# Side-chain chemistry of a nanobody against a TNase-like protein

How can a binder grip a surface made largely of loops, where greasy side chains lie among charged ones and exposed backbone groups need hydrogen-bond partners? That is the problem posed by this site on a TNase-like domain-containing protein from Alphaproteobacteria.

Target sequence: MCTALFLAIFLSGGPATTTAAVGIDPNRASFGICFGPDRYSCVVDGDTIWFEGRKIRIADINTPEISSPGCAAEERLGQQAKVRLQALLNQGAFSLQSIDRDQDQYGRDLRIITRDGHSLGETLVAEGLAERWQGYRRNWC

Starting nanobody (VHH): QLQLVESGGGLVQAGGSMRLSCAASRNIFTLVMGWHRQAPGKQRELVAKILIEGDDYADSVKGRFTISRDNTKNTVYLQMNSLKVEDTAVYYCAARFFFSGEYYWGQGTQVTVSS

Predicted complex (target, then binder):
């Protein structure tokens, strides 16, 4: 005696007009924390990653500094932001959205990272681990 | 090159609701879209802005106004509820490129709230 559990997805289909799914997220990877020179897909800090061998700056946010923090509290928040970004990226597929400037002066790609049309950077802001980019940097101390 | 066309303004009673629309001539997904207003004799002020889904509001409209977008139509909306006479103004749609900071403005639409 086998009980089959059916997930009935109700499709209210009209005539065969198929709307392409907006926000199909094409990118997926397993992100580690960056160590040493081996950098393919890894997280540097809360606003910087490597993805497929390219360094990406997440353009819509700033996170607390880890490498040159102004204080210990900033470093602790920066470490939390880094770990949280890794977790968010590893939860599923994402998109890299271009903006009106492709690279910064250091050659990093400037992208907004989205999932289902929602910014992962805004998730960090909502959790108190980032601030929205506004042309100046918050004092985390 | 970017053109913004507002619609939906008019006359409304205090306590009423109104929805403004702003149609853009091109893709606006990564632009900072916003609504500003200018009351007679006042400076133009930000009302609401949105980047992707990250929205922000002036204190005077929080809880009453909602900015939203429809990316398939390149359109931004301002839902205005619980309208007050002090909300009377010309409302302007605005778009800002993320890094350049250059603004593009619509022509504005009059919203008049009568008591």
């Amino acid at each position: 005696m086998c009980t089959a559990l059916f997930l009935a997805i109700f499709l209210s289909g009209g005539p065969a007009t198929t709307t392409a799914a907006v926000g199909i997220d094409p990118n997926r990877a397993s992100f580690g924390i960056c160590f040493g020179p081996d950098r393919y897909s890894c997280v540097v800090d809360g606003d910087t990653i490597w993805f497929e061998g390219r360094k990406i700056r997440i353009a819509d946010i700033n996170t607390p500094e880890i490498s040159s923090p102004g204080c210990a509290a900033e470093e602790r928040l920066g470490q939390q932001a880094k770990v949280r970004l890794q977790a968010l990226l590893n939860q599923g597929a994402f998109s890299l959205q271009s903006i009106d400037r492709d690279q910064d002066q250091y050659g990093r790609d400037l992208r907004i990272i989205t999932r289902d049309g929602h910014s992962l950077g805004e998730t960090l802001v909502a959790e108190g681990l980032a601030e929205r980019w506004q042309g100046y940097r918050r004092n985390w101390c | 090159q970017l053109q913004l066309v507002e619609s939906g303004g008019g006359l409304v009673q205090a306590g009423g609701s109104m929805r403004l629309s702003c149609a853009a001539s091109r893709n606006i997904f990564t632009l900072v879209m916003g609504w500003h207003r200018q009351a007679p004799g006042k400076q133009r002020e930000l009302v609401a802005k949105i980047l992707i889904e990250g929205d922000d509001y002036a204190d005077s409209v929080k809880g009453r106004f909602t900015i939203s977008r429809d990316n398939t139509k390149n359109t931004v909306y301002l839902q205005m509820n619980s309208l007050k006479v002090e909300d009377t103004a010309v409302y302007y749609c605005a778009a800002r490129f993320f890094f350049s900071g250059e603004y593009y403005w619509g022509q504005g639409t009059q919203v008049t709230v009568s008591s």

All structures and outcomes here are computed, and none rests on a binding measurement. Residues are numbered sequentially along each chain, not by an antibody scheme. Each variant is made from the working design, the best so far, and compared with it.

1. Binder Phe29 to Met changes a residue in CDR1, the first binding loop, whose ring rests against target Gln97. The replacement is predicted to make the binder neither tighter nor looser, and Phe29 stays. Met also reaches Gln97, with some contacts shifting elsewhere, which suggests that a flexible nonpolar chain can stand in for the ring.

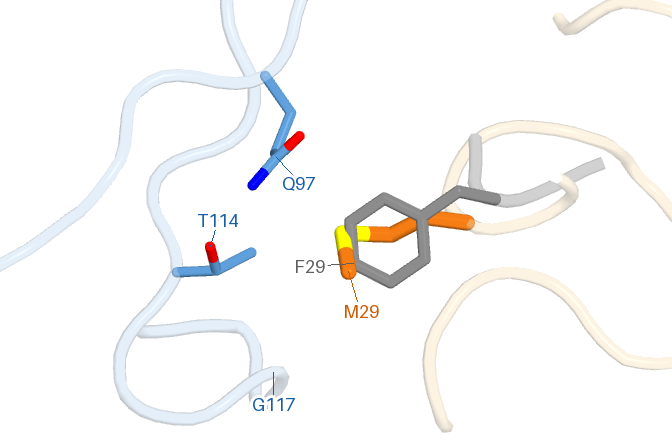
Binder Phe29 to Met, with the old side chain in gray, the new one in orange, and target Gln97, Thr114 and Gly117 in blue. Only one of the repeated predictions is pictured each time, with dashes for its possible hydrogen bonds; a bond that most other predictions lack is treated as absent in the text.

2. Binder Phe99 to Asn alters a CDR3 residue that lies against target Ile99, Arg101, Leu110 and Trp133 and hydrogen-bonds through its backbone to target Asp100. In the calculations, this appears to compromise binding. No reliable bound structure emerges, but a small amide is plausibly a poor substitute for a ring among mostly hydrophobic neighbors.

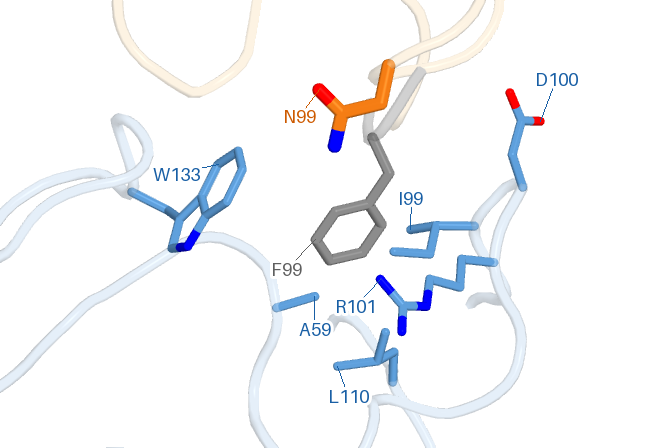
Binder Phe99 to Asn, with target Ile99, Asp100, Arg101, Leu110 and Trp133.

3. Binder Ser100 to Lys lengthens a CDR3 residue whose backbone hydrogen-bonds to target Asp100. Next to the working design, this variant is expected to bind worse. Its placement is uncertain, so the cause is unclear, but a nearby carboxylate evidently does not guarantee a useful salt bridge.

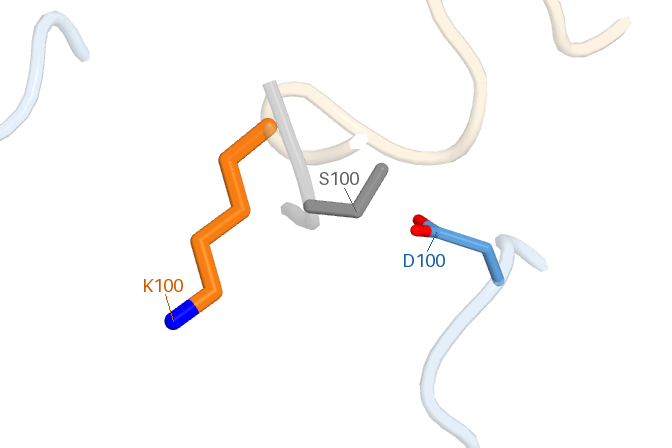
Binder Ser100 to Lys, laid onto the working design's pose beside target Asp100.

4. Binder Ser100 to Gly removes the side chain from the same backbone partner of target Asp100. Our calculations indicate that this disfavors complex formation, again without a dependable structure. Since Lys also fares poorly, Ser may suit the loop by being compact without being as flexible as Gly.

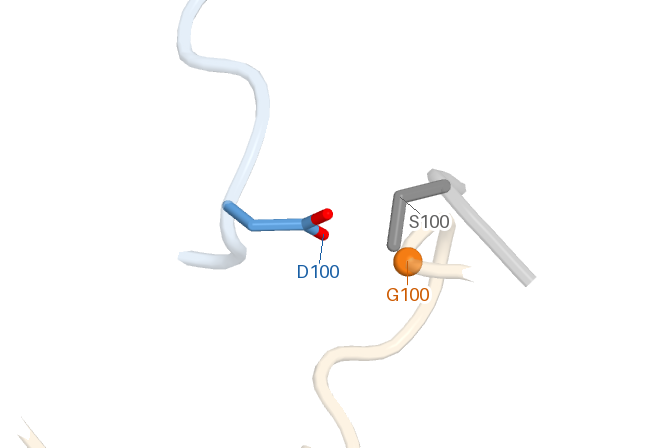
Binder Ser100 to Gly, beside target Asp100.

5. Binder Glu53 to Tyr replaces a CDR2 residue that touches target His118 and Ser119 and hydrogen-bonds to the latter's backbone. The predicted effect is affinity-reducing. The new contacts cannot be assigned with confidence, though a bulky ring may be unable to fit where the carboxylate meets the target's main chain.

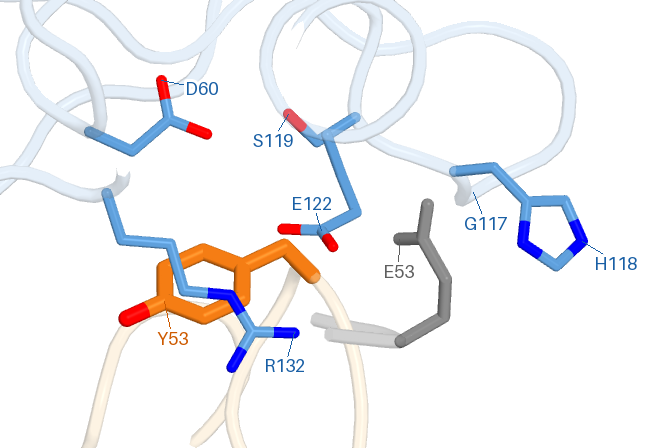
Binder Glu53 to Tyr, with target His118, Ser119, Glu122 and Arg132.

6. Binder Phe97 to Asn exchanges a CDR3 ring that leans on target Asp100 for an amide. The modelled result is a looser binder, so the starting sequence remains the working design. With no trustworthy geometry for the variant, the cause could as easily be the arrival of Asn as the loss of the ring.

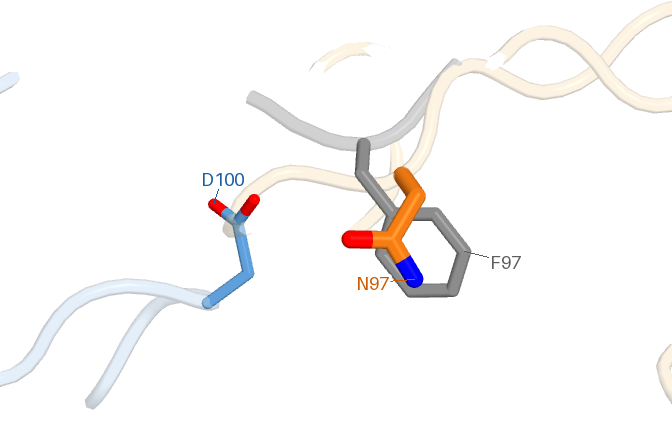
Binder Phe97 to Asn, laid onto the working design's pose beside target Asp100.

7. Binder Gly54 to Ala adds a methyl group in CDR2, where Gly only grazes target Glu122 and Arg132. In the calculations, this appears to boost binding, and the variant becomes the working design. Ala54 settles against both residues, although binder Leu51 loses contact with target Ile112. The methyl probably fills a small gap and may also steady the loop.

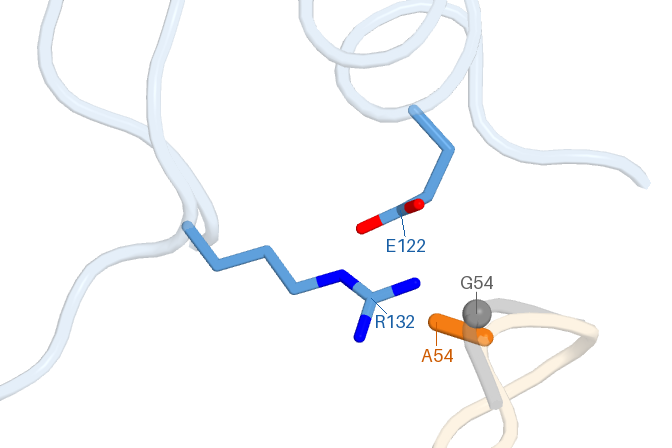
Binder Gly54 to Ala, with target Glu122 and Arg132.

8. Binder Thr30 to Gln changes a CDR1 residue that touches target Gln97 and hydrogen-bonds to the backbone of target Ser98. Next to the working design, the variant is predicted to bind far worse. It cannot be placed reliably. Gln can also form hydrogen bonds, but its longer reach may overshoot a partner that the short Thr meets comfortably.

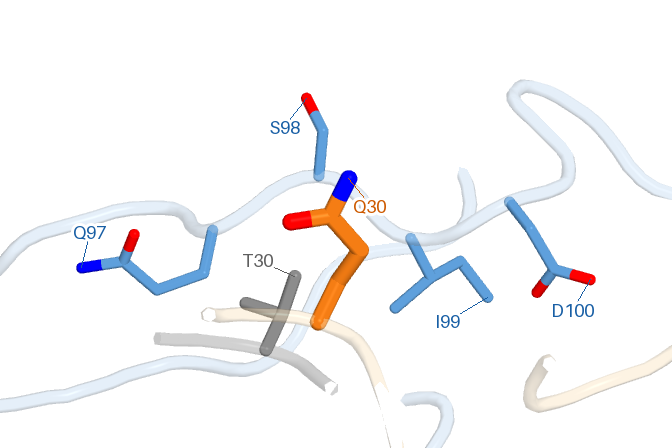
Binder Thr30 to Gln, with target Gln97, Ser98, Ile99 and Asp100.

9. Binder Phe99 to His swaps the ring lying against target Ile99, Asp100, Arg101, Leu110 and Trp133 for a smaller, polar one. Our calculations indicate that this is roughly neutral toward complex formation, and Phe stays. His keeps the backbone bond to Asp100 and the contact with Arg101, to which it also hydrogen-bonds. That new bond may offset the lost hydrophobic packing.

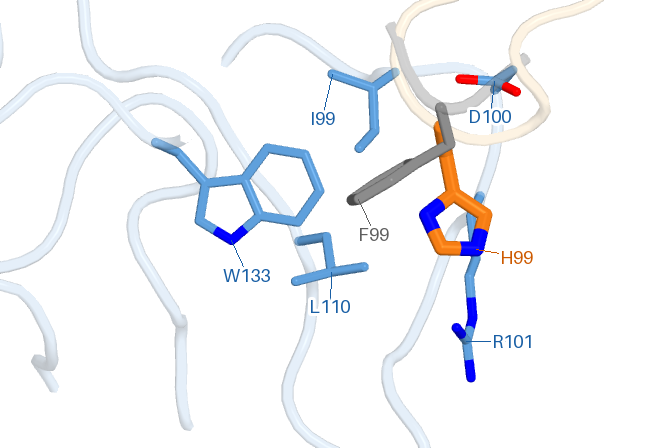
Binder Phe99 to His, with target Ile99, Asp100, Arg101, Leu110 and Trp133.

10. Binder Glu53 to Ser shortens a side chain that now touches target His118 and Glu122 while bonding to the backbone of target Ser119. The predicted effect is affinity-enhancing, and Ser53 is carried forward. Ser keeps the His118 contact and the Ser119 bond, while binder Ile52 gains a contact with target Thr114. Withdrawing a carboxylate from Glu122 plausibly relieves charge repulsion.

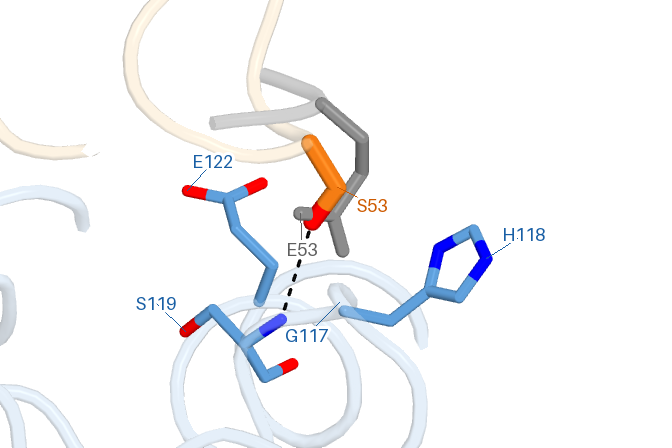
Binder Glu53 to Ser, with target Gly117, His118, Ser119 and Glu122.

11. Binder Ser53 to Asp and Phe97 to Gly come together, with Ser53 engaging target His118 and Ser119 and Phe97 resting on target Asp100. The pair is predicted to make a tighter binder, and both enter the working design. Asp53 keeps the Ser119 bond and adds one to His118, Gly97 scarcely reaches Asp100, and binder Leu51 regains target Ile112. Asp may offer a carboxylate short enough to avoid target Glu122, but neither replacement can be credited alone.

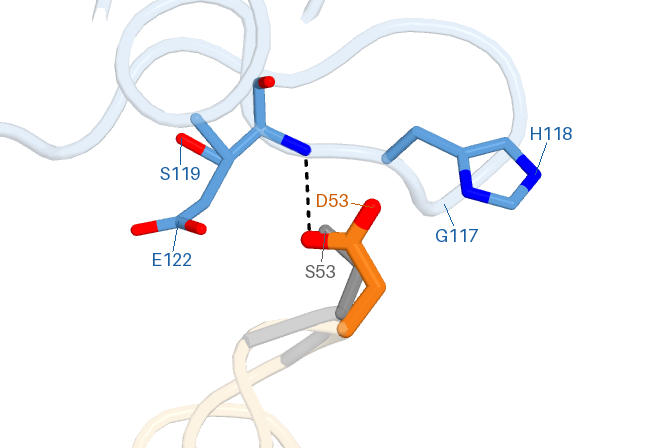
Binder Ser53 to Asp, with target Gly117, His118, Ser119 and Glu122.

12. Binder Glu102 to Pro alters a CDR3 position with no lasting contact with the target. In the calculations, this appears to be neutral, and Glu102 stays. Pro makes no steady contact either, which probably explains why losing a charge and restricting the backbone matter little.

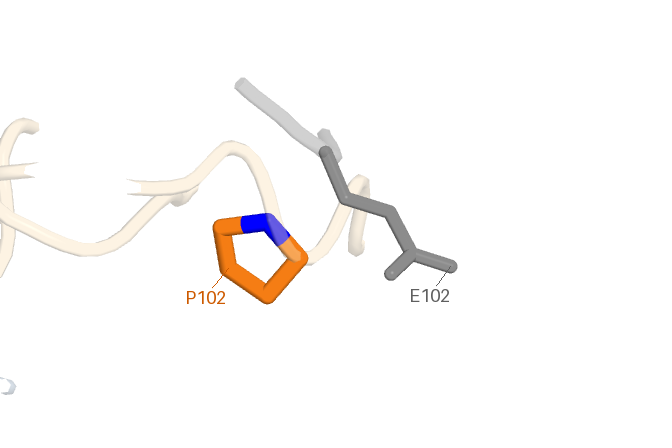
Binder Glu102 to Pro, with no target residue near enough to draw.

13. Binder Phe99 to His is now made in the updated working design, where Phe still meets target Ile99, Arg101, Leu110 and Trp133. Next to that design, the variant is expected to bind worse. His makes the same contacts with target Asp100 and Arg101 as in variant 9, so these do not explain the different outcome. A replacement tolerated in one background need not be tolerated in another.

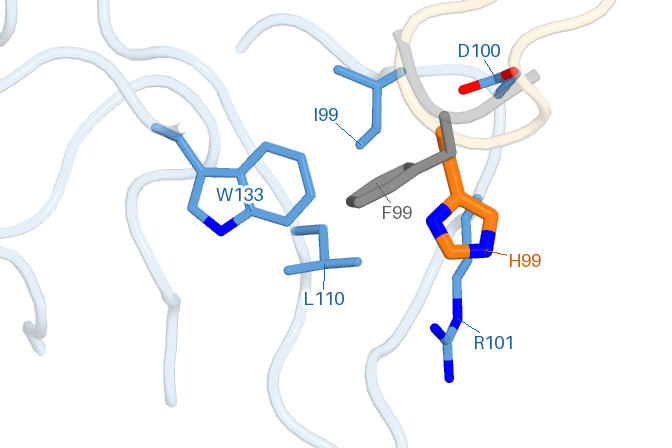
Binder Phe99 to His, among target Ile99, Asp100, Arg101, Leu110 and Trp133.

14. Binder Phe99 to Gly removes the whole side chain from that same cluster of target residues. Our calculations indicate that this strongly disfavors complex formation. Only the backbone bond to target Asp100 survives at this position, suggesting that the ring's packing supplies much of the residue's value.

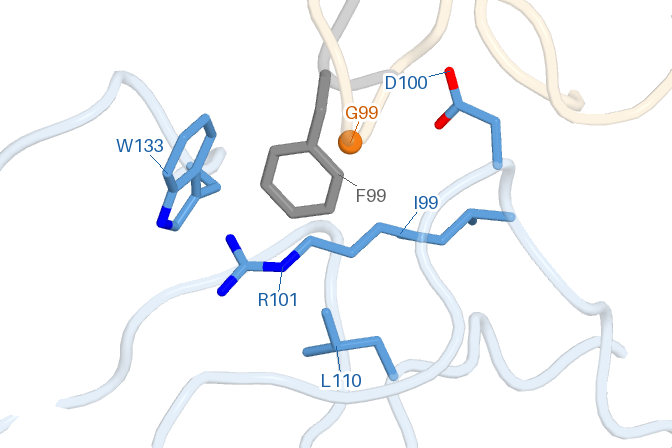
Binder Phe99 to Gly, with target Ile99, Asp100, Arg101, Leu110 and Trp133.

15. Binder Thr30 to Tyr and Ala54 to Tyr enlarge two residues: Thr30 touches target Gln97 and bonds to the Ser98 backbone, while Ala54 touches target Glu122. The predicted effect is strongly affinity-reducing. Tyr30 lies along target Ser98, Ile99 and Asp100 without that bond, and Tyr54 meets target Glu122 and Arg132. Binder Asp55 loses its backbone bond to Arg132, and binder Phe99 loses target Ile99 and Leu110. The added bulk may prop the interface apart, though either ring could be responsible.

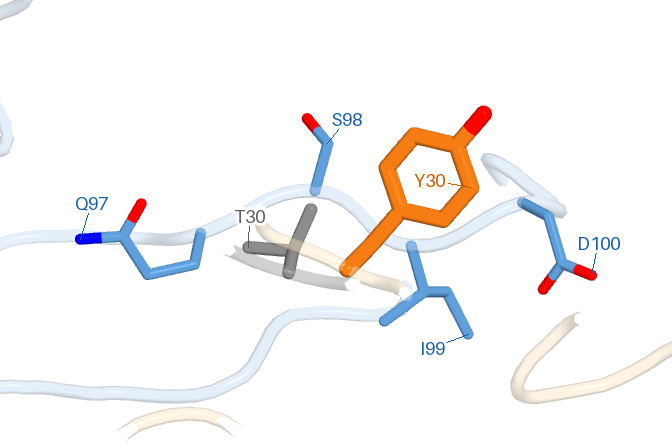
Binder Thr30 to Tyr, with target Gln97, Ser98, Ile99 and Asp100.

The best design overall is variant 11, which differs from the start by Glu53 to Asp, Gly54 to Ala and Phe97 to Gly. It is predicted to bind far better than the start, with moderate confidence in the modelled interface.

Final sequence: QLQLVESGGGLVQAGGSMRLSCAASRNIFTLVMGWHRQAPGKQRELVAKILIDADDYADSVKGRFTISRDNTKNTVYLQMNSLKVEDTAVYYCAARGFFSGEYYWGQGTQVTVSS

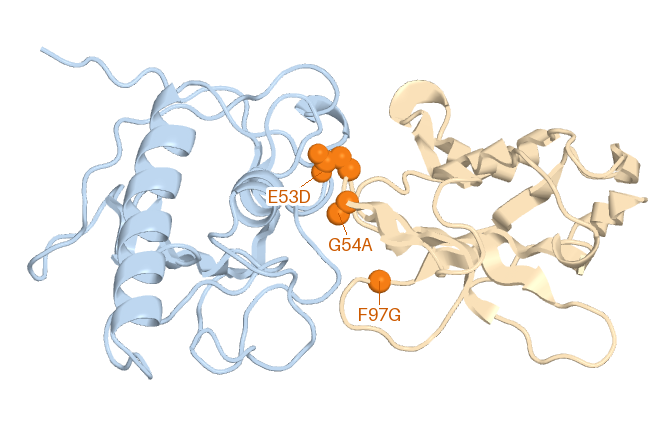
The whole final complex, with the target in pale blue, the binder in pale orange, and side chains that differ from the start as orange spheres.

For this target, the predictions favor hydrophobic rings in CDR3 and compact side chains at the polar contacts. Binder position 99 does best with Phe against target Ile99, Arg101, Leu110 and Trp133. Binder Phe98, never varied, also meets Trp133, and the backbone of binder residues 98 to 100 bonds to target Asp100, with Ser preferred at binder position 100.

Elsewhere in the binder, they favor Thr30 for the target's Ser98 backbone, a short hydrogen-bonding residue such as Asp or Ser at 53 for target His118 and Ser119, and Ala54 beside target Glu122. Met29 and Pro102 are tolerated, as is Gly97 alongside Asp53. They disfavor small or polar replacements at 99, Lys or Gly at 100, Asn at 97, Gln at 30, Tyr at 53, and paired tyrosines at 30 and 54.